# Designing a minibinder for a DinB-like protein

The target is a DinB-like domain-containing protein from unclassified Acidobacteriota.

Target sequence: MVHLRYVLSVITLSLLSNAAAGQSSKVNTLLDMAEFVHDWQISKQFTIDVADAMPAEFYGFKPNPEEMTFGEQMLHIAVSNVYRFQQITGMQSPFPVDLNKPLNRDKANVLKVLEQSFDYVIEALPRITPEQLQRTWHIPSWKGRNDPDGRAMILNMFVHTAHHRAQCEVYMRAKGIKPPDYTF

Starting binder sequence: MFENMFSDPKVLNELMLMLISDASVKEVLDYLAEQAKEHGDKVEDKSEIEEYLKKMGGVAQQLFGDS

Folding the sequences together gives this model.
Amino acid sequence: MVHLRYVLSVITLSLLSNAAAGQSSKVNTLLDMAEFVHDWQISKQFTIDVADAMPAEFYGFKPNPEEMTFGEQMLHIAVSNVYRFQQITGMQSPFPVDLNKPLNRDKANVLKVLEQSFDYVIEALPRITPEQLQRTWHIPSWKGRNDPDGRAMILNMFVHTAHHRAQCEVYMRAKGIKPPDYTF
Amino acid sequence: MFENMFSDPKVLNELMLMLISDASVKEVLDYLAEQAKEHGDKVEDKSEIEEYLKKMGGVAQQLFGDS
């Protein structure tokens, strides 16, 4: 309680002092980066716990032919987060993404890549500038958003991570494995 | 094959953006068929593009569910 209030007060006060003549700081106060970093730290641990609880022999499992395998779902989470946050921030990627060569889908590599991808996001979030949050982008497959701004993109990636993580939990249940409890 | 469009960094970047955004197979193939036409690559059937994407591996494999 007190620590959360302190964080919000510091961010709000800093923004207000820079806008002493009545400028609005609503964008910055609506997106508390310290709180969002904490949310991503929880997402990191939850995602890694899901990946770790799936036995290695089931990383090639998929519920039907048109789905990604469990390992592919987890790599998709990692690659998507790294690529999108690199698009926003320009920060150097923690691993190469090569359309011509697949990432290693084995459990040990998936866990390593997931950890690297979440650490990258957690480092990138506090470096995002107000200008980057307001810049718009073209995302050809986002049917509900023609030209999202950086704020929309980072929110989407948090939701996208949860979307694919939840699919992985269903894969686990299909193999008779109870996933970790929901953590948030 | 398809060497003109896949030599264009804009096409490669757009393809990656579609893949990480969970674009459908249809959306990806339609886009690449148009890019092949614009770049002078011959495409008789979209299945030629589909087979090429399956060989790329990596993120593109998610389009077909066969990996």

All structures and binding outcomes here are computed predictions rather than measurements.

## Trial 1

Changing binder alanine 23 to serine and serine 67 to glycine reduces predicted binding. Both loop residues only graze the target, at Ser141 and Lys62 respectively. The variant has no reliable pose, and such light contacts do not explain the loss.

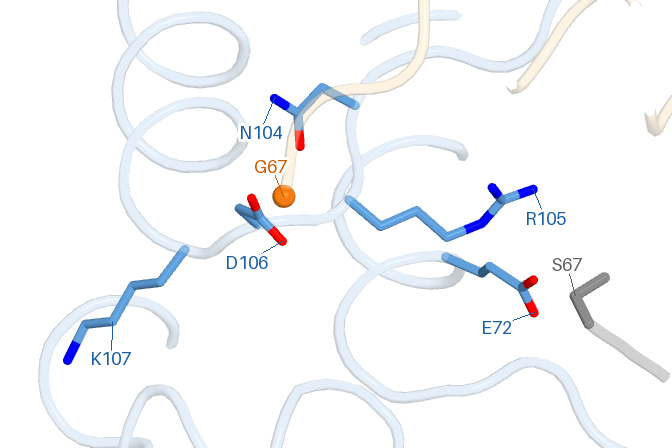
Serine 67 to glycine, overlaid on the earlier pose near target Glu72 and Arg105, with the old side chain gray, the new one orange and target residues blue. The close-ups each come from a single predicted structure, whose polar contacts are dashed; the text follows the consensus of the predictions, so the two can differ.

## Trial 2

With binder glycine 65 changed to serine, predicted binding is essentially unchanged. Gly65 hydrogen-bonds to target Lys62 through its backbone, and serine also bonds to that lysine while resting against it. The added contact brings no clear benefit, so the starting design stays.

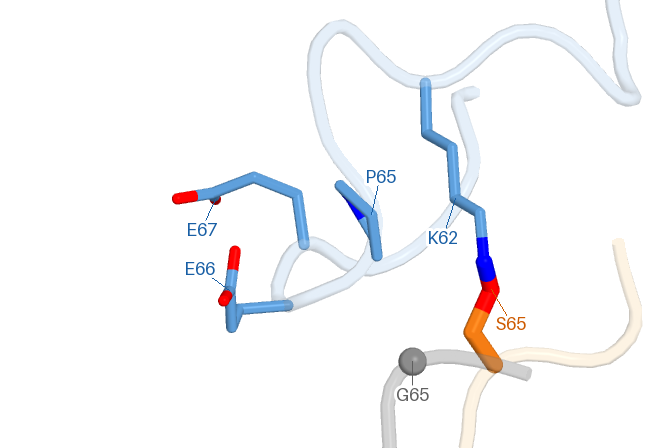
Glycine 65 to serine, beside target Lys62, Pro65 and Glu66.

## Trial 3

Binder leucine 17 to arginine, together with phenylalanine 64 to tyrosine, is predicted to bind worse. Leu17 lies against target Tyr83, while Phe64 only brushes target Pro65 and Glu66. Putting a charge in place of a nonpolar contact may be costly, but the variant's pose is uncertain and neither change is tested alone.

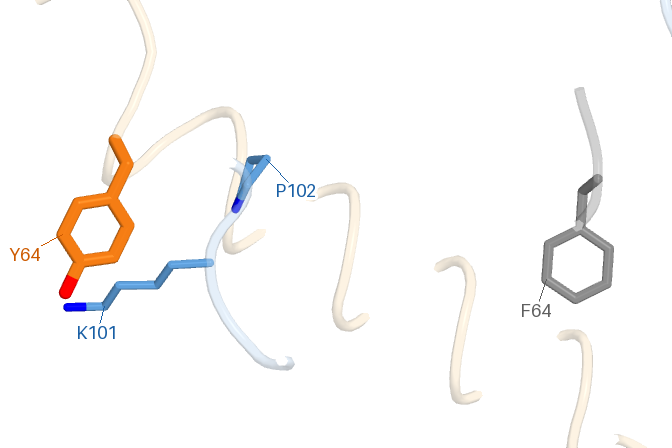
Phenylalanine 64 to tyrosine, overlaid on the earlier pose near target Lys101 and Pro102.

## Trial 4

Changing binder isoleucine 20 to valine greatly improves predicted binding. Ile20, in the binder's second helix, sits against target Ser80, Tyr83 and Arg84. Valine, one carbon smaller, keeps the first two contacts.

Farther away, new backbone-to-backbone hydrogen bonds join binder Gly57 to target Asn100, and binder Gly58 and Val59 to target Leu99. The smaller side chain may let the binder settle so that its fifth helix meets this target loop. The variant becomes the best design so far.

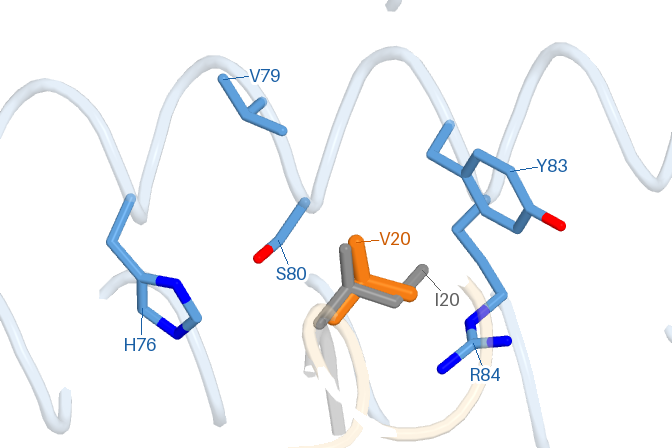
Isoleucine 20 to valine, among target Val79, Ser80, Tyr83 and Arg84.

## Trial 5

Binder leucine 17 becomes tryptophan and leucine 19 becomes glutamine, and predicted binding falls sharply. In the best design so far, Leu17 lightly touches a target patch including Tyr83 and Ile139, and Leu19 skims target His76 and Leu99. No dependable pose emerges. Extra bulk at 17 or added polarity at 19 could be responsible.

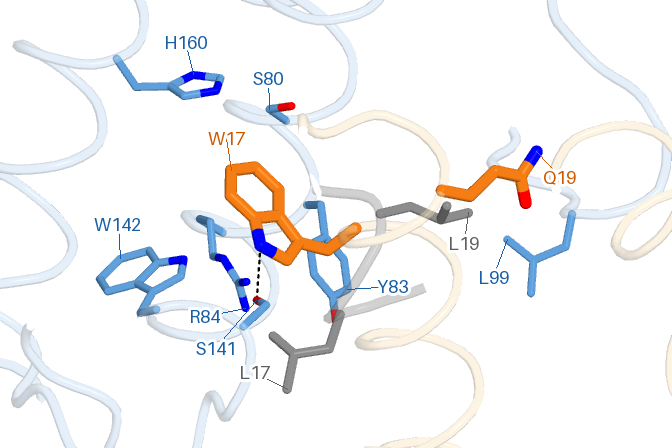
Leucine 17 to tryptophan and leucine 19 to glutamine, with target Tyr83, Arg84, Leu99 and Trp142.

## Trial 6

Changing binder serine 21 to isoleucine and aspartate 22 to tyrosine gives much worse predicted binding. Ser21 hydrogen-bonds to target Arg84, and Asp22 to target His76, His160 and His164. A compact carboxylate can accept bonds from several histidines, which a bulky tyrosine is unlikely to reproduce. The variant cannot be placed with confidence, however, and either change may account for the loss.

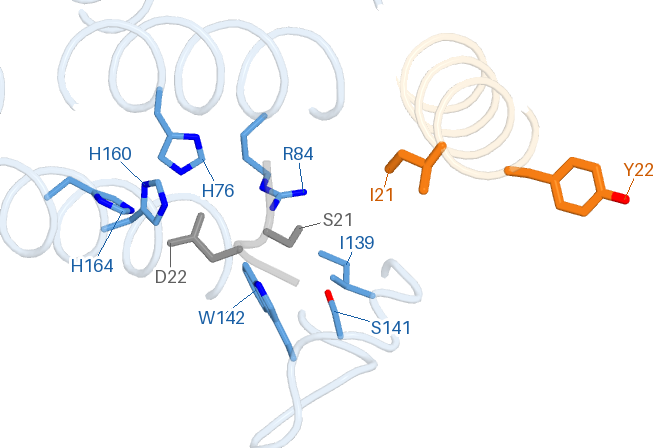
Serine 21 to isoleucine and aspartate 22 to tyrosine, overlaid on the earlier pose by target Arg84, His76, His160 and His164.

## Trial 7

Predicted binding is greatly reduced when binder serine 21 becomes alanine and valine 59 becomes phenylalanine. Alanine lacks the hydroxyl with which serine can bond to target Arg84. Val59 both touches target Leu99 and pairs with its backbone, so a large ring could crowd that close approach. Without a trustworthy pose, both explanations remain tentative.

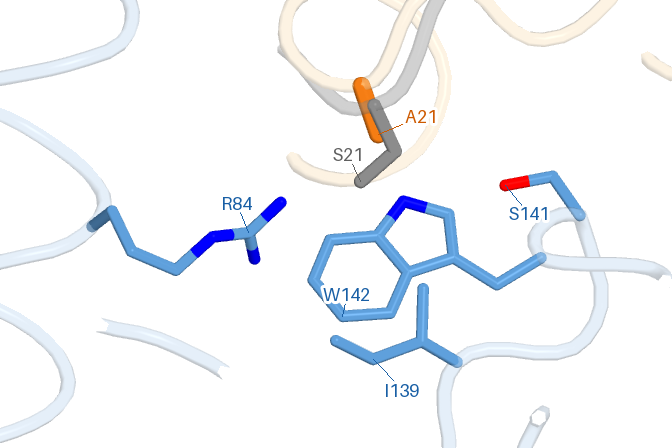
Serine 21 to alanine, overlaid on the earlier pose near target Arg84, Ser141 and Trp142.

## Trial 8

The binder with leucine 12 changed to tryptophan is predicted to bind much worse. Both side chains lie against target Leu99, and binder Leu15 and Leu19 now join in. However, the backbone bond from binder Gly57 to target Asn100 disappears. The large ring may disturb the fit against this loop, at a cost that extra nonpolar contact does not repay.

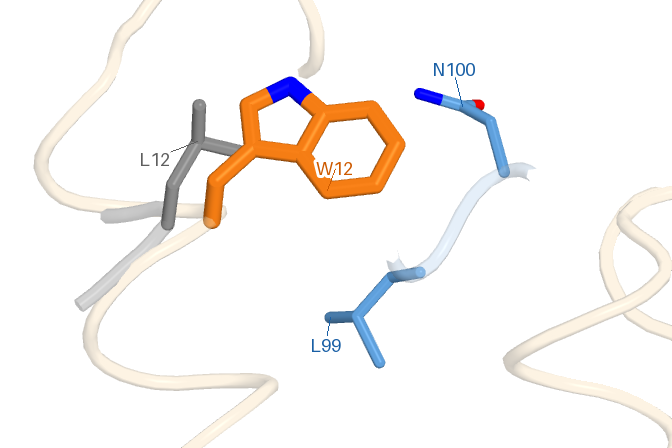
Leucine 12 to tryptophan, next to target Leu99 and Asn100.

## Trial 9

Changing binder leucine 17 to isoleucine and alanine 23 to methionine strongly reduces predicted binding. The original residues make only glancing contacts, Leu17 around target Tyr83 and Ile139, and Ala23 at target Ser141. The variant finds no convincing pose. Isoleucine branches closer to the backbone and methionine needs more room, so either could be a poor fit despite being nonpolar.

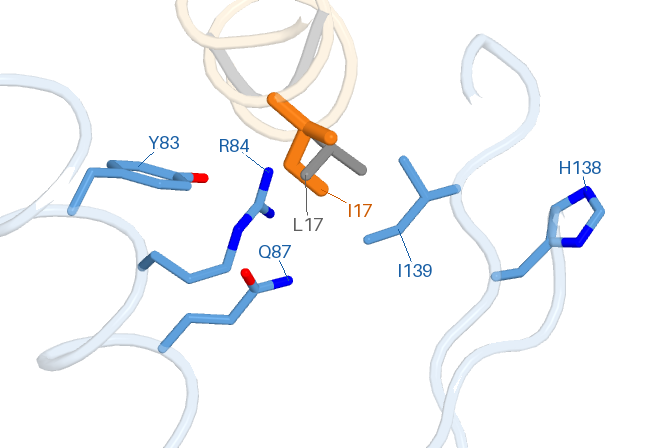
Leucine 17 to isoleucine, overlaid on the earlier pose near target Tyr83, Arg84 and Ile139.

## Trial 10

Three binder changes, methionine 5 to isoleucine, leucine 12 to histidine and glutamate 27 to aspartate, together improve predicted binding. Position 5 has no stable target contact either way. His12 only grazes target Tyr83 and Leu99, while binder Phe6 and Leu15 now meet Leu99. Asp27, in the third helix, keeps the salt bridge to target Lys143 and adds contact with target Ser141.

Binder Glu14 also reaches target His138, while binder Ser21 loses its bond to target Arg84. The shorter acid may suit the loop carrying Lys143, but no single change can take the credit. All three carry forward into the new best design so far.

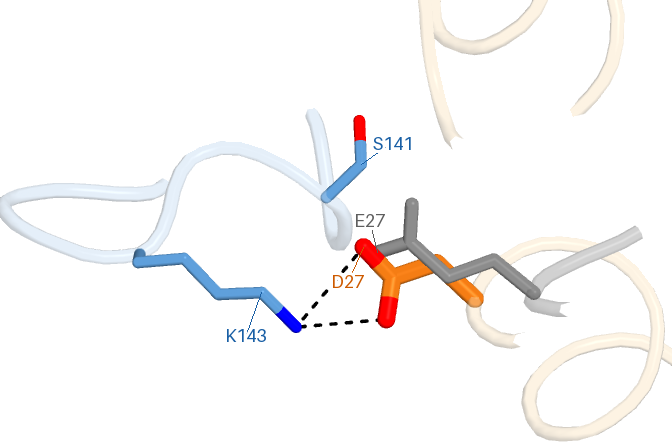
Glutamate 27 to aspartate, with target Ser141 and Lys143.

## Trial 11

With binder serine 21 changed to glutamine and aspartate 27 back to glutamate, predicted binding drops steeply. Ser21 rests against target Trp142 in the best design so far, and Asp27 pairs with target Lys143. The variant's pose is unreliable. Since glutamate formed that salt bridge in earlier designs, the longer side chain at 21 is the likelier cause.

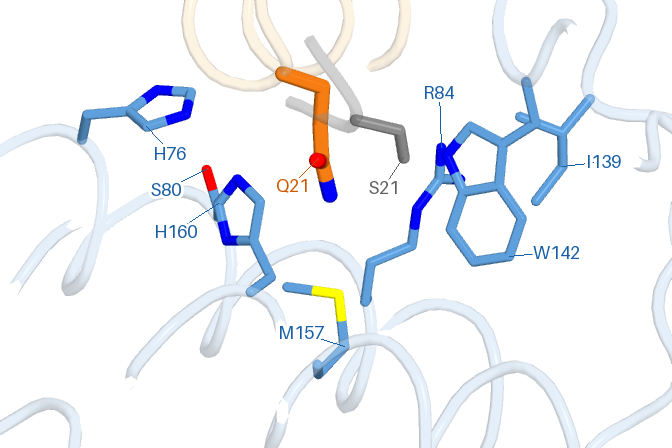
Serine 21 to glutamine, among target Arg84, Ile139, Trp142 and His160.

## Trial 12

Changing binder methionine 16 to arginine, tyrosine 31 to phenylalanine and glutamine 62 to isoleucine reduces predicted binding. Met16 lies across target Tyr83, Val97 and Leu99, whereas arginine misses Val97 and brings a charge to a largely nonpolar patch. Phe31 keeps tyrosine's contact with target Pro140. Ile62 gives up glutamine's hydrogen bond to target His76 and only brushes target Leu99. Arginine is a plausible cause, though its effect is not isolated.

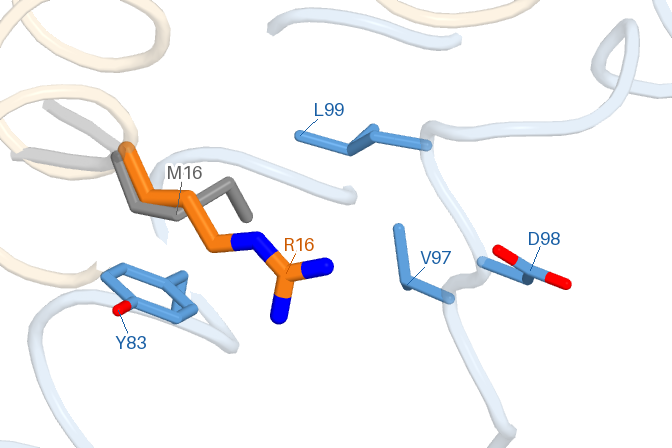
Methionine 16 to arginine, against target Tyr83, Val97 and Leu99.

## Trial 13

Binder serine 21 to glutamine, on its own, is predicted to bind far worse. Serine sits against target Trp142, and with glutamine the binder has no well-defined pose. This change is therefore enough to explain trial 11. The site probably has little spare room, although size cannot explain the alanine variant of trial 7, which also carries a second change.

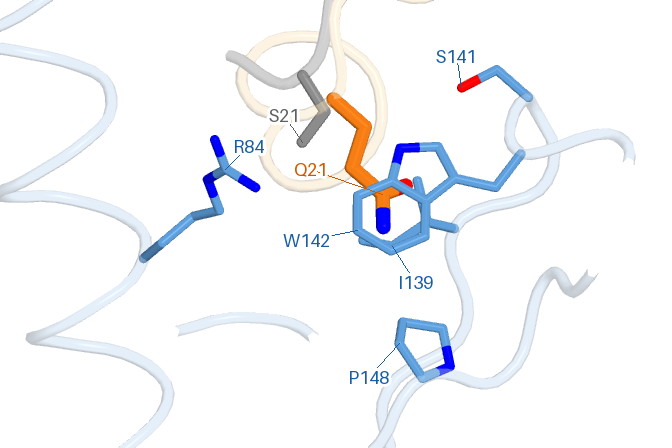
Serine 21 to glutamine, overlaid on the earlier pose near target Arg84, Ile139 and Trp142.

## Trial 14

Predicted binding is much reduced by changing binder glutamate 34 to lysine. Neither residue, in the third helix, makes lasting contact with the target. Elsewhere, binder Leu17, Val20 and Ser21 lose contact with target Ile139, Arg84 and Trp142 respectively, although Ser21 regains its bond to Arg84. The charge reversal may act indirectly, but the contacts do not show how.

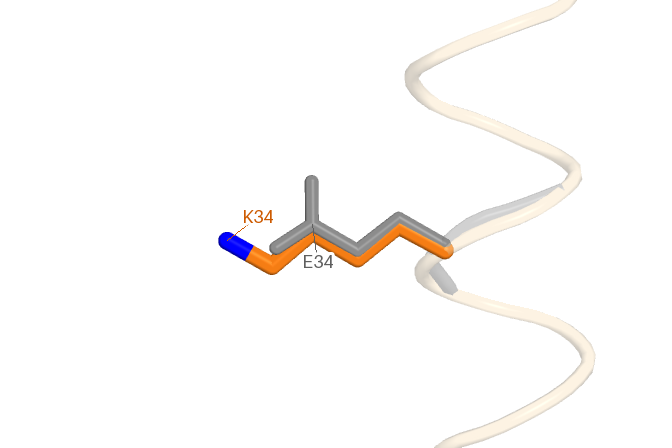
Glutamate 34 to lysine, with the old binder overlaid on the new pose and no target residue close enough to draw.

## Trial 15

Changing binder tyrosine 52 to lysine leaves predicted binding about the same. This position in the fourth helix has no consistent target contact before or after, which may explain its tolerance. The change is not kept.

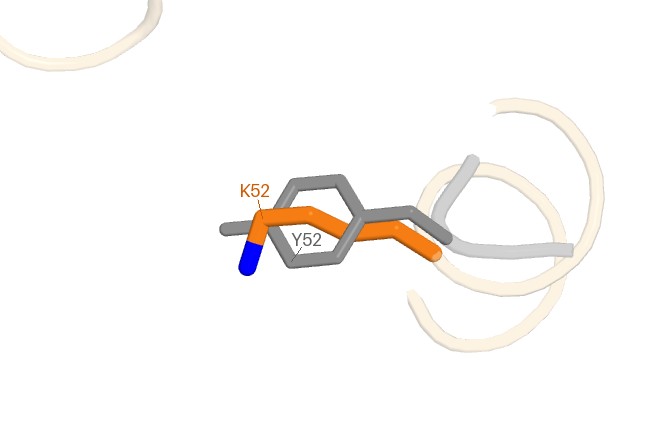
Tyrosine 52 to lysine, with no target residue close enough to draw.

## Trial 16

When binder asparagine 13 becomes glutamate and glutamine 62 becomes methionine, predicted binding is improved. Position 13 trades a hydrogen bond to target Tyr83 for contact with target Trp137, which the longer side chain may reach more easily. Met62 loses the bond to target His76 and lightly touches target Val79 and Leu99.

Binder His12 and Val59 also gain contact with target Leu99, and binder Gln61 with target Pro102. Better packing may outweigh the lost hydrogen bonds, though the two changes cannot be separated. Both are kept.

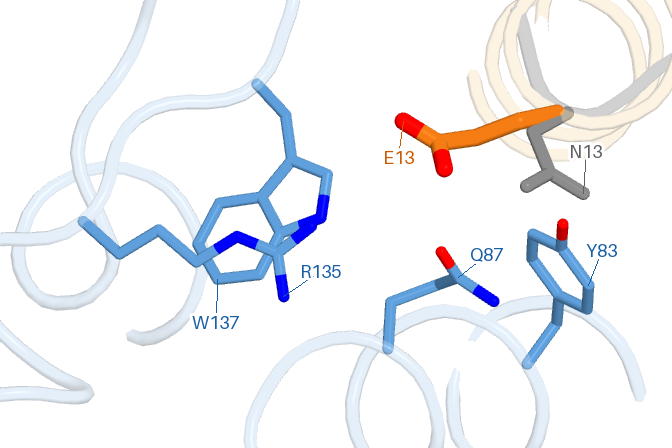
Asparagine 13 to glutamate, near target Tyr83, Gln87 and Trp137.

## What the target wants from a binder

The best design overall comes from trial 16 and is predicted to bind far better than the start, with a confidently modelled interface. It carries the new residues Ile5, His12, Glu13, Val20, Asp27 and Met62.

Final binder sequence: MFENIFSDPKVHEELMLMLVSDASVKDVLDYLAEQAKEHGDKVEDKSEIEEYLKKMGGVAQMLFGDS

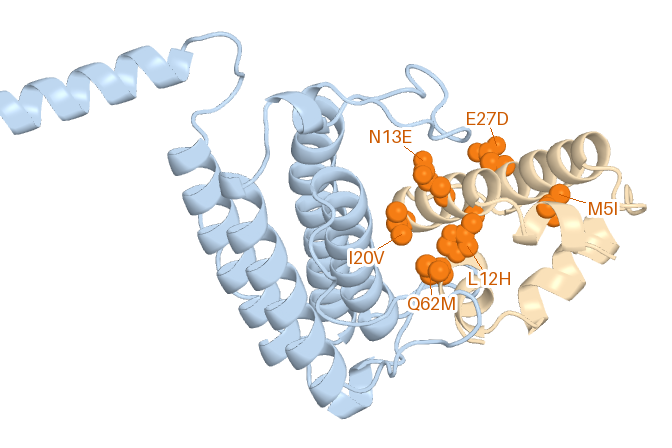
The final complex, with the target pale blue, the binder pale orange and side chains that differ from the start as orange spheres.

The predictions favor nonpolar side chains of modest size along the binder's second helix: Met16 across target Tyr83, Val97 and Leu99, Leu17 against target Tyr83, Trp137 and Ile139, and Val20 against target Val79, Ser80, Tyr83 and Arg84. Valine at 20 is the only gain traced to a single change.

Small polar and acidic binder residues complete this face. Ser21 fits against target Trp142, Asp22 bonds to target His76, His160 and His164, and Asp27 pairs with target Lys143. Binder residues 57 to 59 add backbone bonds to target Leu99 and Asn100.

The predictions argue against tryptophan at binder position 12, glutamine at 21 and lysine at 34, each unfavorable alone. Replacing Met16, Leu17, Asp22, Ala23 or Val59 also looks risky, though that evidence comes only from combined changes. Overall, they favor a close fit that preserves the histidine and backbone bonds over added bulk.